The target is the DNA mismatch repair protein MutS from Spirochaetota, possibly a single domain of it: MRFSSSGRVRVDEPGVFRIEPGEELDLHHFSPRDAKNLVVDFIDDARAKGLARVRIVHGRGRSVLKSITLAALAAHPAVLSFHDDKANWGATIVHINIDK

The starting binder is a nanobody, numbered sequentially along its chain: QVQLQESGGGLVQAGGSLRLSCAASGSISSFNGMGWYRQAPGKEREFVAAIFRNGATGYADSVKGRFTISRDNAKNTVYLQMNSLKPEDTAVYYCAVTGYSPRSVLYWGQGTQVTVSS

The two are predicted to dock like this:
């Protein structure tokens, strides 16, 4: 089932918003010791919901959280690719394999 | 549908402690986290603390080391232990069912007033 209900994903539209619960994980309030497990759980949940593109916020100036995030993404079998989010400093965009 | 019932708010002196409780009922089988937010007069509602199903906890910088979130899974209840309270902590505190981001709140409680006197 594809999950595409309300969220922060916006398209050019006349007054219609789409906000995708689960499209974003925000790590900057959490201990680095929890970051790997949170990333893995989030990606697994996003894949189960059919979300092919998600965002992980790890914050600015905290290379430890970003480093942990990128390592977890590189190791996750469902992650196709990831890159910096130019629109949201301190975030990474993740592309997830949602094929059956 | 989810219903959230907060309790434990009140008036306390600076330096004191309070413990907030939030009991969740209803169709809660698919939520990922629960947390606390607060709104002071004239300010926007802000994140305070969250606890996820896997046990991970997160805190706003302004409360780290003073507040502790915990959960009783058998009762679907979260608690916020607030120690070393400051007048700046005065606000209406809201329980919430959340997604993976502070901006992804699925359900709000009605709020409970916490007032910290100097």
């Amino acid at each position: 089932m594809r999950f595409s209900s309300s969220g922060r994903v916006r398209v050019d539209e006349p007054g219609v918003f789409r906000i995708e619960p689960g499209e974003e994980l925000d790590l900057h309030h959490f201990s680095p010791r929890d970051a790997k497990n949170l990333v893995v759980d989030f990606i697994d949940d996003a894949r189960a919901k059919g979300l092919a593109r998600v965002r992980i916020v790890h914050g600015r100036g905290r290379s430890v959280l970003k480093s942990i995030t990128l390592a977890a993404l590189a190791a996750h079998p469902a992650v196709l690719s990831f890159h910096d989010d130019k629109a949201n400093w301190g975030a990474t965009i993740v592309h997830i394999n949602i094929d059956k | 549908q989810v219903q959230l019932q907060e309790s434990g708010g009140g008036l306390v002196q600076a330096g004191g402690s309070l413990r907030l409780s939030c009991a969740a009922s209803g169709s809660i089988s698919s939520f990922n986290g629960m947390g606390w937010y607060r709104q002071a007069p004239g300010k926007e509602r802000e994140f305070v603390a969250a606890i996820f199903r896997n046990g991970a906890t997160g805190y706003a910088d302004s409360v780290k080391g003073r507040f502790t979130i915990s959960r009783d899974n058998a009762k679907n209840t979260v608690y916020l232990q607030m120690n070393s309270l400051k007048p700046e902590d005065t606000a209406v505190y809201y329980c919430a069912v959340t997604g993976y981001s502070p901006r992804s709140v699925l359900y709000w409680g009605q709020g409970t007033q916490v007032t910290v006197s100097s």

Structures here are computed, and every verdict on binding comes from a prediction of how good the interface is, with nothing measured.

With the starting nanobody as the template, what does the edit G58N in CDR2 do? Predicted affinity decreases sharply. The glycine only grazes the target's H29 and F30, and with asparagine in its place no reliable binding pose emerges. A plausible reading is that the backbone lies too close to this target loop to leave room for a side chain. The template is unchanged.

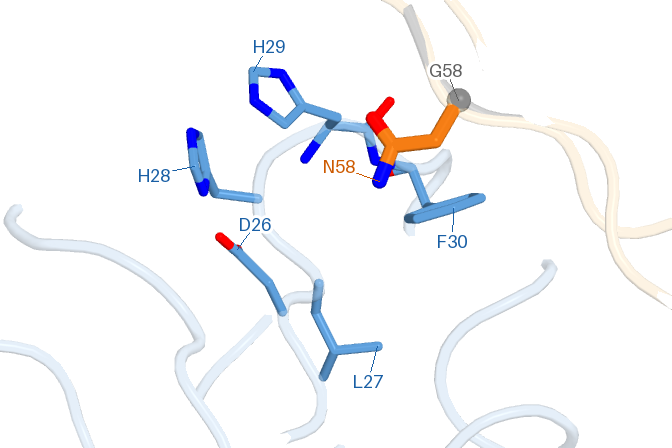
G58N laid onto the template's pose near H28, H29 and F30, with the old side chain gray, the new one orange and target residues blue. Here and below, any dashes link polar atoms that lie close in one sampled model; the text follows the consensus of the predictions, so the two can differ.

How does a mutant with F52L and N54Y in CDR2 and Y100L in CDR3 compare? It is far inferior by the score and cannot be placed with confidence. In the template, F52 rests on the target's F30 and L38, and N54 hydrogen-bonds to the target's D41. Y100 lies against the target's L25, F42 and D45 while pairing its backbone with D26. Losing both aromatic rings may leave this largely hydrophobic patch underfilled, but the three edits cannot be separated. None is kept.

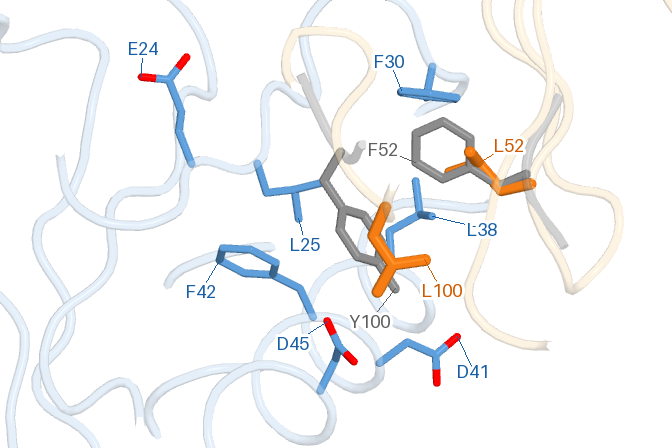
Y100L and F52L among the target's L25, F30, L38, D41, F42 and D45.

What follows from S101R in CDR3? The modelled interaction gets much weaker, and the pose becomes uncertain. The serine sits against the target's E24 and hydrogen-bonds to it. Arginine would complement that acid in charge, so the likelier problem is its bulk, right beside the backbone pairing between binder residue 100 and the target's D26. The serine stays.

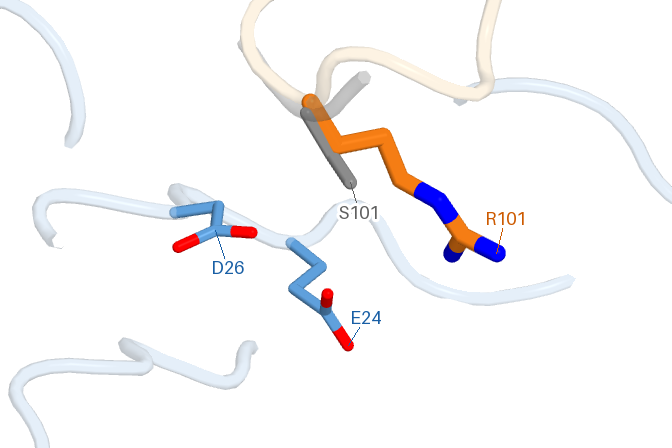
S101R beside the target's E24 and D26.

What happens with S104D, further along CDR3? Predicted affinity increases. The serine has no steady contact, whereas the aspartate leans on the target's P21 and hydrogen-bonds to the backbone of G22. A carboxylate is a good acceptor for a backbone NH, and it probably tethers CDR3 to this target loop. This mutant becomes the template.

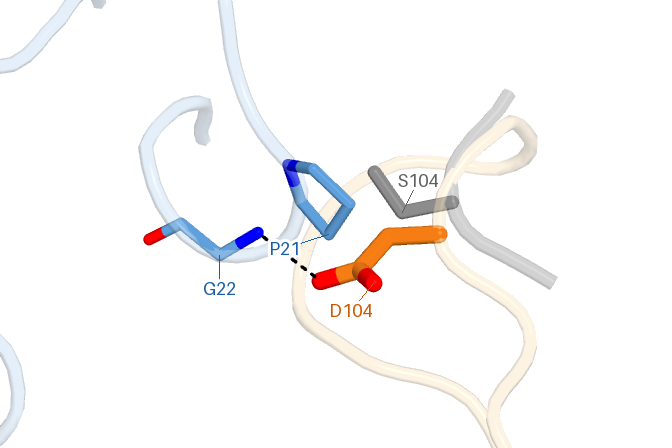
S104D next to the target's P21 and G22.

Where does combining N32P in CDR1 with G99T and Y100W in CDR3 lead? The modelled interaction gets stronger. W100 keeps the tyrosine's packing on the target's L25, F42 and D45, its hydrogen bond to D45 and its backbone pairing with D26, and the larger ring also reaches D41. T99 meets the target's G22, where glycine had no lasting contact, while P32 gives up the asparagine's faint touch on the target's D45 and K49.

The pose shifts too. The binder's F52 reaches the target's L25 and R103 forms a salt bridge with the target's D26, while P102 leaves that aspartate and D104 loses its hydrogen bond. Fuller packing may explain the gain, though no single edit can claim it. All three enter the template.

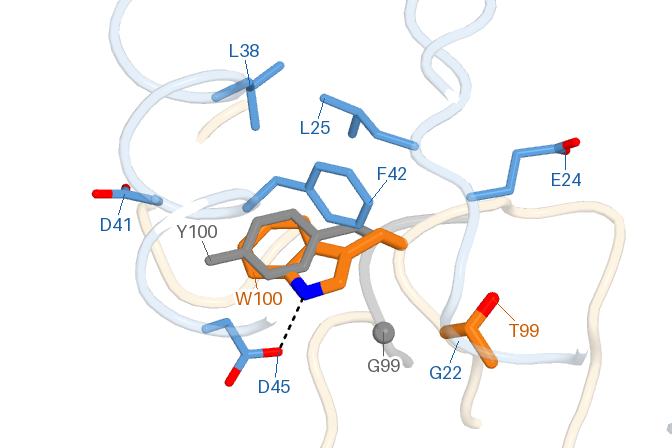
Y100W and G99T with the target's G22, L25, D41, F42 and D45.

What is the effect of P32E, G58A and L106F together? Predicted affinity decreases steeply, and no dependable pose is found. In the template, P32 has no steady partner, G58 skims the target's H29 and F30, and L106 in CDR3 packs against the target's F3. Crowding at position 58 would agree with the G58N result, although the new charge or the bigger ring could also contribute. The template stands.

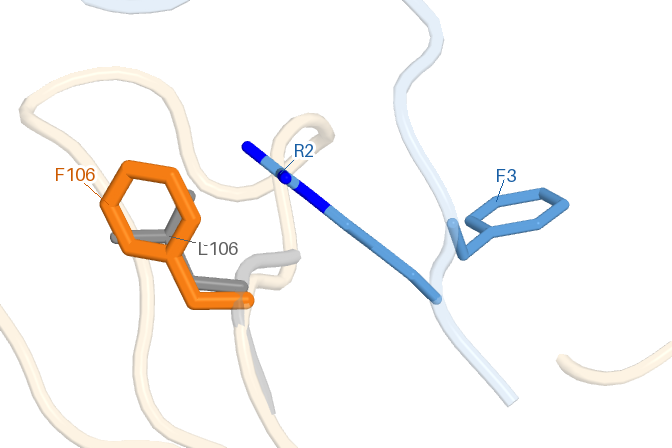
L106F near the target's R2 and F3.

How does T57L in CDR2 fare? The mutant is inferior by the score. Like the threonine, the leucine only brushes the target's H29, F30, S31 and D34, so its added hydrophobic surface finds nothing to pack on. The binder's R103 gains a salt bridge with the target's E24, but F52 loses the target's L25. The edit may disturb how CDR2 sits, and it is dropped.

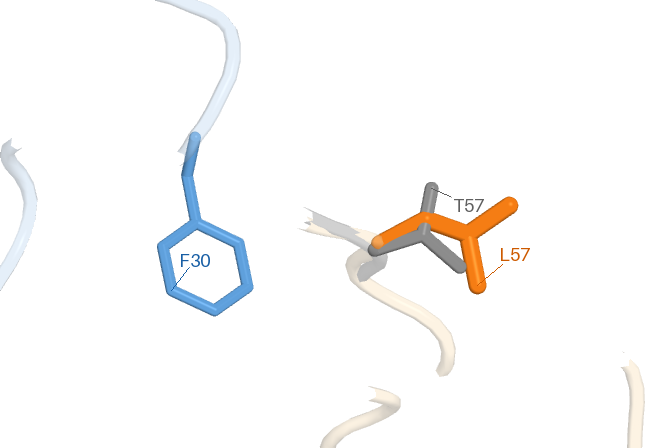
T57L near the target's F30.

What comes of pairing F52V with W100Y? The modelled interaction gets weaker. V52 still touches the target's F30 and L38 but falls short of L25. Y100 stops packing on the target's D41 and hydrogen-bonds to it in place of D45, while the binder's N54 loses its own bond to D41. New contacts, a salt bridge from R53 to the target's D41 and packing of T99 on the target's P21, do not make up the difference. Shrinking both side chains probably loosens the hydrophobic core, and neither edit is kept.

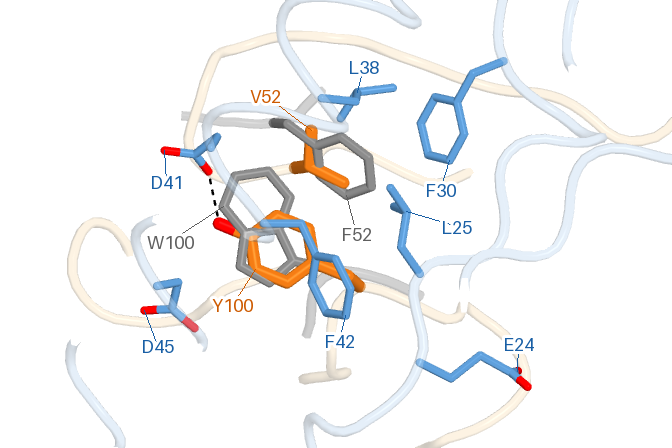
W100Y and F52V around the target's L25, F30, L38, D41, F42 and D45.

And T57Q with R103P? This mutant is far inferior by the score. Q57 stays as marginal to the target as the threonine, and the binder's F52 again comes away from the target's L25. P103 gives up the arginine's salt bridge and hardly touches the target's F3 and D26. Proline also restricts the backbone, and following P102 it may force an awkward shape on CDR3, though the blame could be shared. Both edits are discarded.

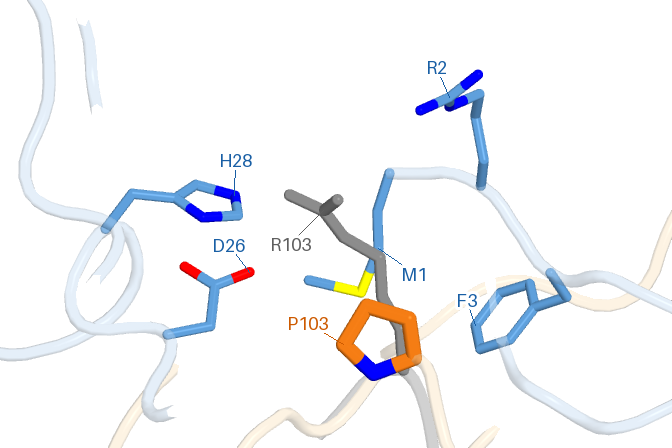
R103P near the target's F3, D26 and H28.

What do N54D, W100Y and L106A do as a set? Predicted affinity decreases greatly. D54 loses the hydrogen bond to the target's D41, as might be expected of one acid facing another, and only skirts N37 and L38. Y100 again trades packing on the target's D41 for a hydrogen bond to it, and A106 no longer reaches the target's F3.

In the shifted pose, the binder's F52 leaves the target's L25 and P102 returns to the target's D26. R103 switches from that aspartate to E24, which brings it near the target's like-charged R55. With so many changes the cost cannot be assigned to one edit, and the template remains.

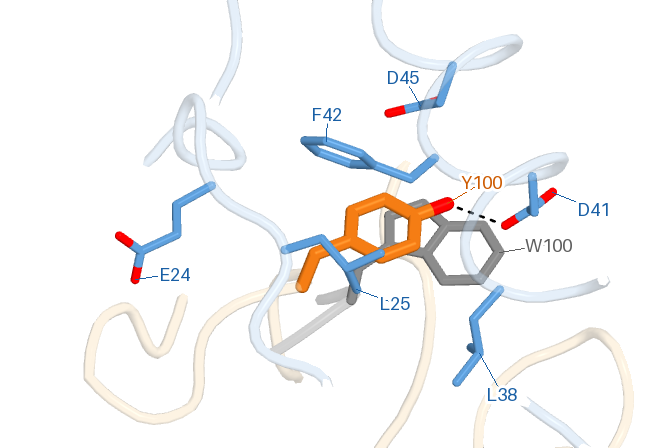
W100Y among the target's L25, D41, F42 and D45.

How does the binder respond to F52M and R103S? The modelled interaction gets stronger. M52 keeps the target's F30 and L38 while letting go of L25, and S103 exchanges the salt bridge with the target's D26 for a light touch on R8. The binder's T99 now packs on the target's P21, and S101 trades packing on the target's E24 for a hydrogen bond to its backbone. Y59 loses its hydrogen bonds to the target's H29.

The contacts alone do not explain the gain. Perhaps flexible methionine fits the patch more easily, or a small residue at 103 lets CDR3 settle against the target's strand. Both edits join the template.

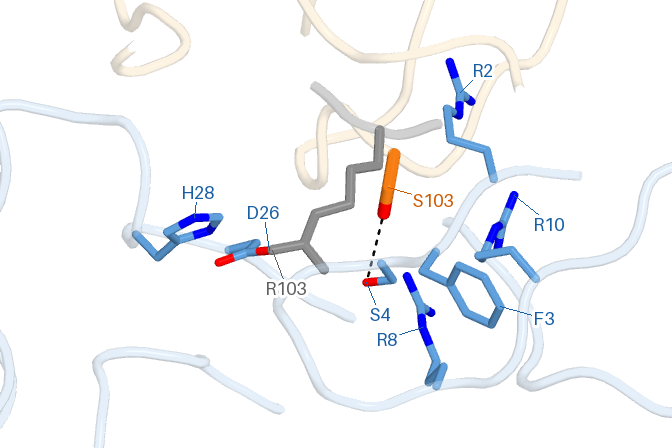
R103S near the target's F3, R8, D26 and H28.

What does M34V in CDR1 bring? Predicted affinity is essentially unchanged. Neither side chain has a steady contact with the target, and this position usually points into a nanobody's own core, where another hydrophobic residue can plausibly serve. The template keeps its methionine.

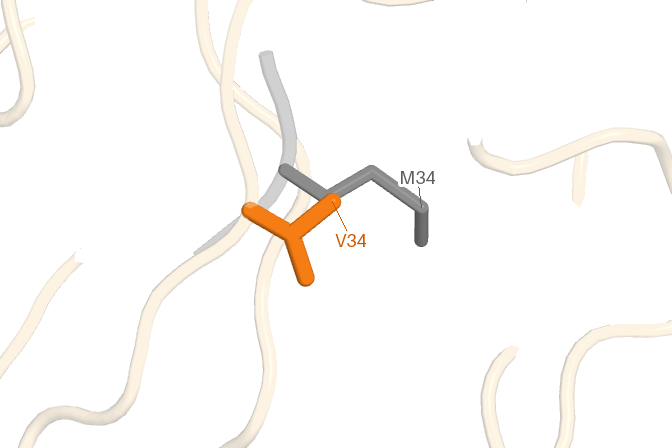
M34V, with no target residue close enough to be drawn.

What is the result of M52I, A56L and D104Y? The modelled interaction gets far weaker. I52 packs on the target's F30 and L38 as the methionine does. L56 holds the target's D34 and L38 but loses the alanine's contact with F30, and Y104 leaves the target's P21 for G7. The larger residues at 56 and 104 may not fit where the small ones sit, and branching at 52 may add strain. None is carried forward.

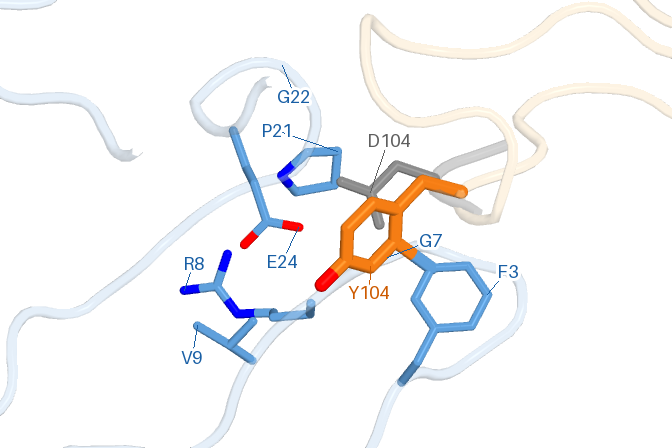
D104Y near the target's G7, R8, P21 and G22.

Where do Y59N and S103D leave the design? It is about level with the template by the score. Residue 59 has only a glancing contact with the target's H29 either way. D103 comes close to the target's like-charged D26, while the binder's P102 gains packing on the target's H29. These effects may be small or may cancel, and the template is retained.

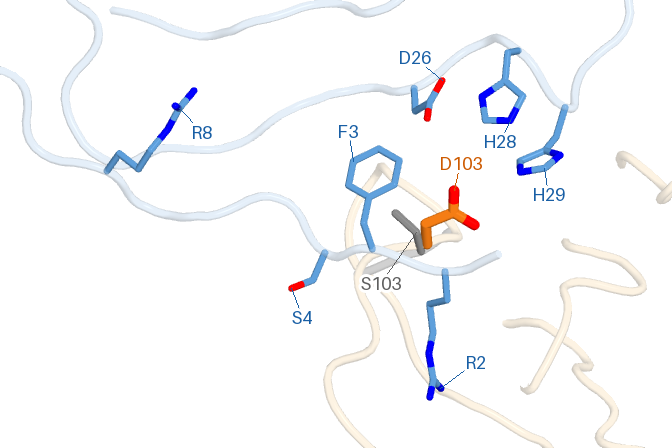
S103D near the target's R8, D26 and H28.

What does W100E do on its own? Predicted affinity decreases. The glutamate still touches the target's D41 and D45, but it loses the packing on L25 and F42, the backbone pairing with D26 and the hydrogen bond to D45, which it now faces with a like charge.

As the pose shifts, the binder's R53, N54 and T99 lose their holds on the target's D45, D41 and P21, respectively. Y59 regains its bonds to the target's H29 and S101 meets the target's F42, without repairing the loss. A hydrophobic site rimmed with acids appears to suit a large aromatic ring better than another acid, so W100 stays.

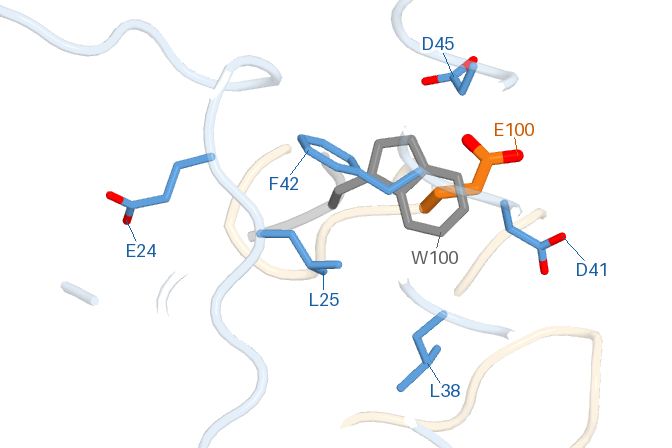
W100E among the target's L25, D41, F42 and D45.

How do G58D and Y59D perform together? The mutant is far inferior by the score. D58 packs on the target's H29 and F30 and hydrogen-bonds to H29, while D59 loses the tyrosine's faint contact with that histidine. The pose moves, bringing the binder's P102 onto H29 as well. The extra contacts may reflect a side chain wedged into a tight gap and displacing the binder, which would fit the other edits at 58. The template is unchanged.

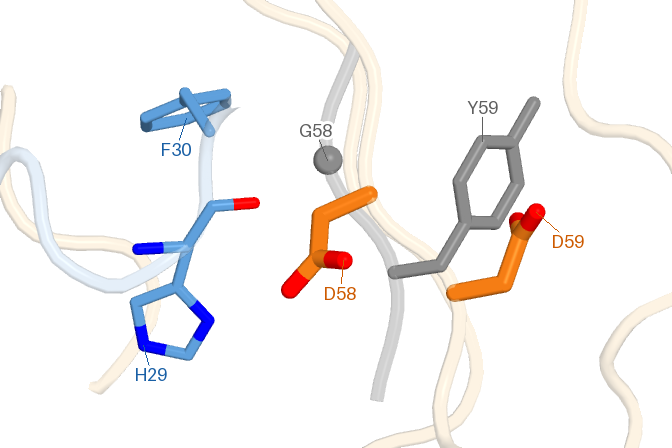
G58D and Y59D beside the target's H29 and F30.

What about S101G with V105A, both in CDR3? The modelled interaction gets weaker. S101 hydrogen-bonds to the target's E24 side chain and to the backbone of E24 and D26, whereas glycine scarcely touches either residue. Position 105 has no steady contact before or after, and the binder's Y59 recovers its bonds to the target's H29. The lost serine bonds may matter, but so may a floppier, less well supported loop. Neither edit is kept.

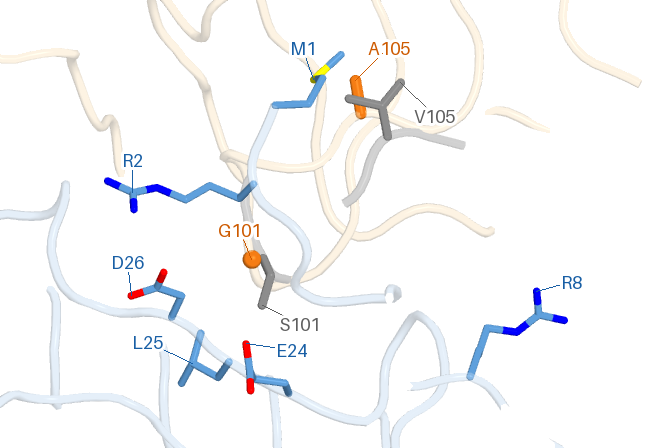
S101G and V105A with the target's R8, E24, L25 and D26.

What happens when A56I accompanies V105Q? Predicted affinity decreases sharply. I56 touches the same target residues as the alanine, F30, D34 and L38, but the binder's M52 is no longer on L38. Q105, like the valine, makes no lasting contact, and Y59 regains a backbone bond to the target's H29. As with leucine at 56, extra bulk may prop CDR2 away from the target's helix, though an effect of Q105 cannot be excluded. The template stands.

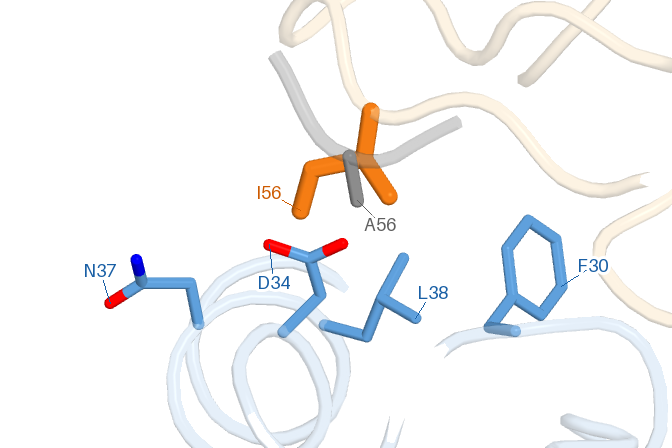
A56I against the target's F30, D34, N37 and L38.

How does a mutant with N54G, S101A and S103G compare? The modelled interaction is about as strong as before, in a shifted pose. G54 gives up the packing and hydrogen bond on the target's D41, A101 loses the hydrogen bonds to the target's E24 and D26, and G103 grazes the target's F3 in place of R8. These polar contacts therefore seem dispensable, at least in this combination, which suggests that the S101G mutant suffers more from flexibility or from V105A. The edits are not adopted.

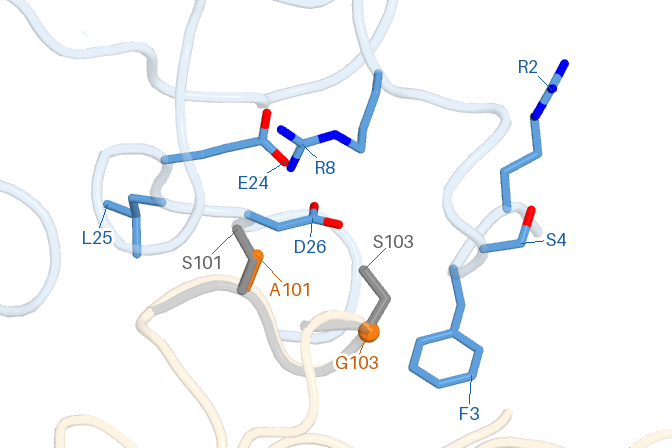
S101A and S103G near the target's F3, R8, E24 and D26.

The best design overall is the template carrying N32P, F52M, G99T, Y100W, R103S and S104D. It is far superior to the starting nanobody by the score, and its interface is predicted with confidence: QVQLQESGGGLVQAGGSLRLSCAASGSISSFPGMGWYRQAPGKEREFVAAIMRNGATGYADSVKGRFTISRDNAKNTVYLQMNSLKPEDTAVYYCAVTTWSPSDVLYWGQGTQVTVSS

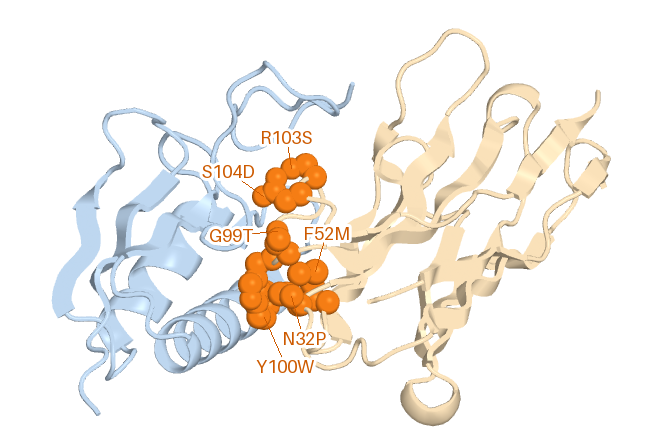
The whole final complex, with the target pale blue, the binder pale orange and the side chains that differ from the start as orange spheres.

The predictions favor a binder that covers the target's hydrophobic patch of L25, F30, L38 and F42. A large aromatic residue at binder position 100, best of those tried a tryptophan, packs on L25 and F42 and pairs its backbone with the target's D26. Methionine at 52 and alanine at 56 cover the target's F30 and L38, with P102 also on F30 and the framework's F47 on the target's H29.

Around this core, the binder's R53 and N54 meet the target's acidic D45 and D41, while T99 and D104 lie on the target's P21–G22 loop. Positions 101 and 103 do well with small residues such as serine, and neither the side-chain hydrogen bonds at 54 and 101 nor a salt bridge from 103 appears essential.

The predictions argue against an acid or loss of the tryptophan at 100, arginine at 101 and leucine at 57. They also disfavor any side chain at 58. On the less direct evidence of combined edits, they discourage bulk at 56, branched aliphatic residues at 52, an acid at 54 and proline at 103.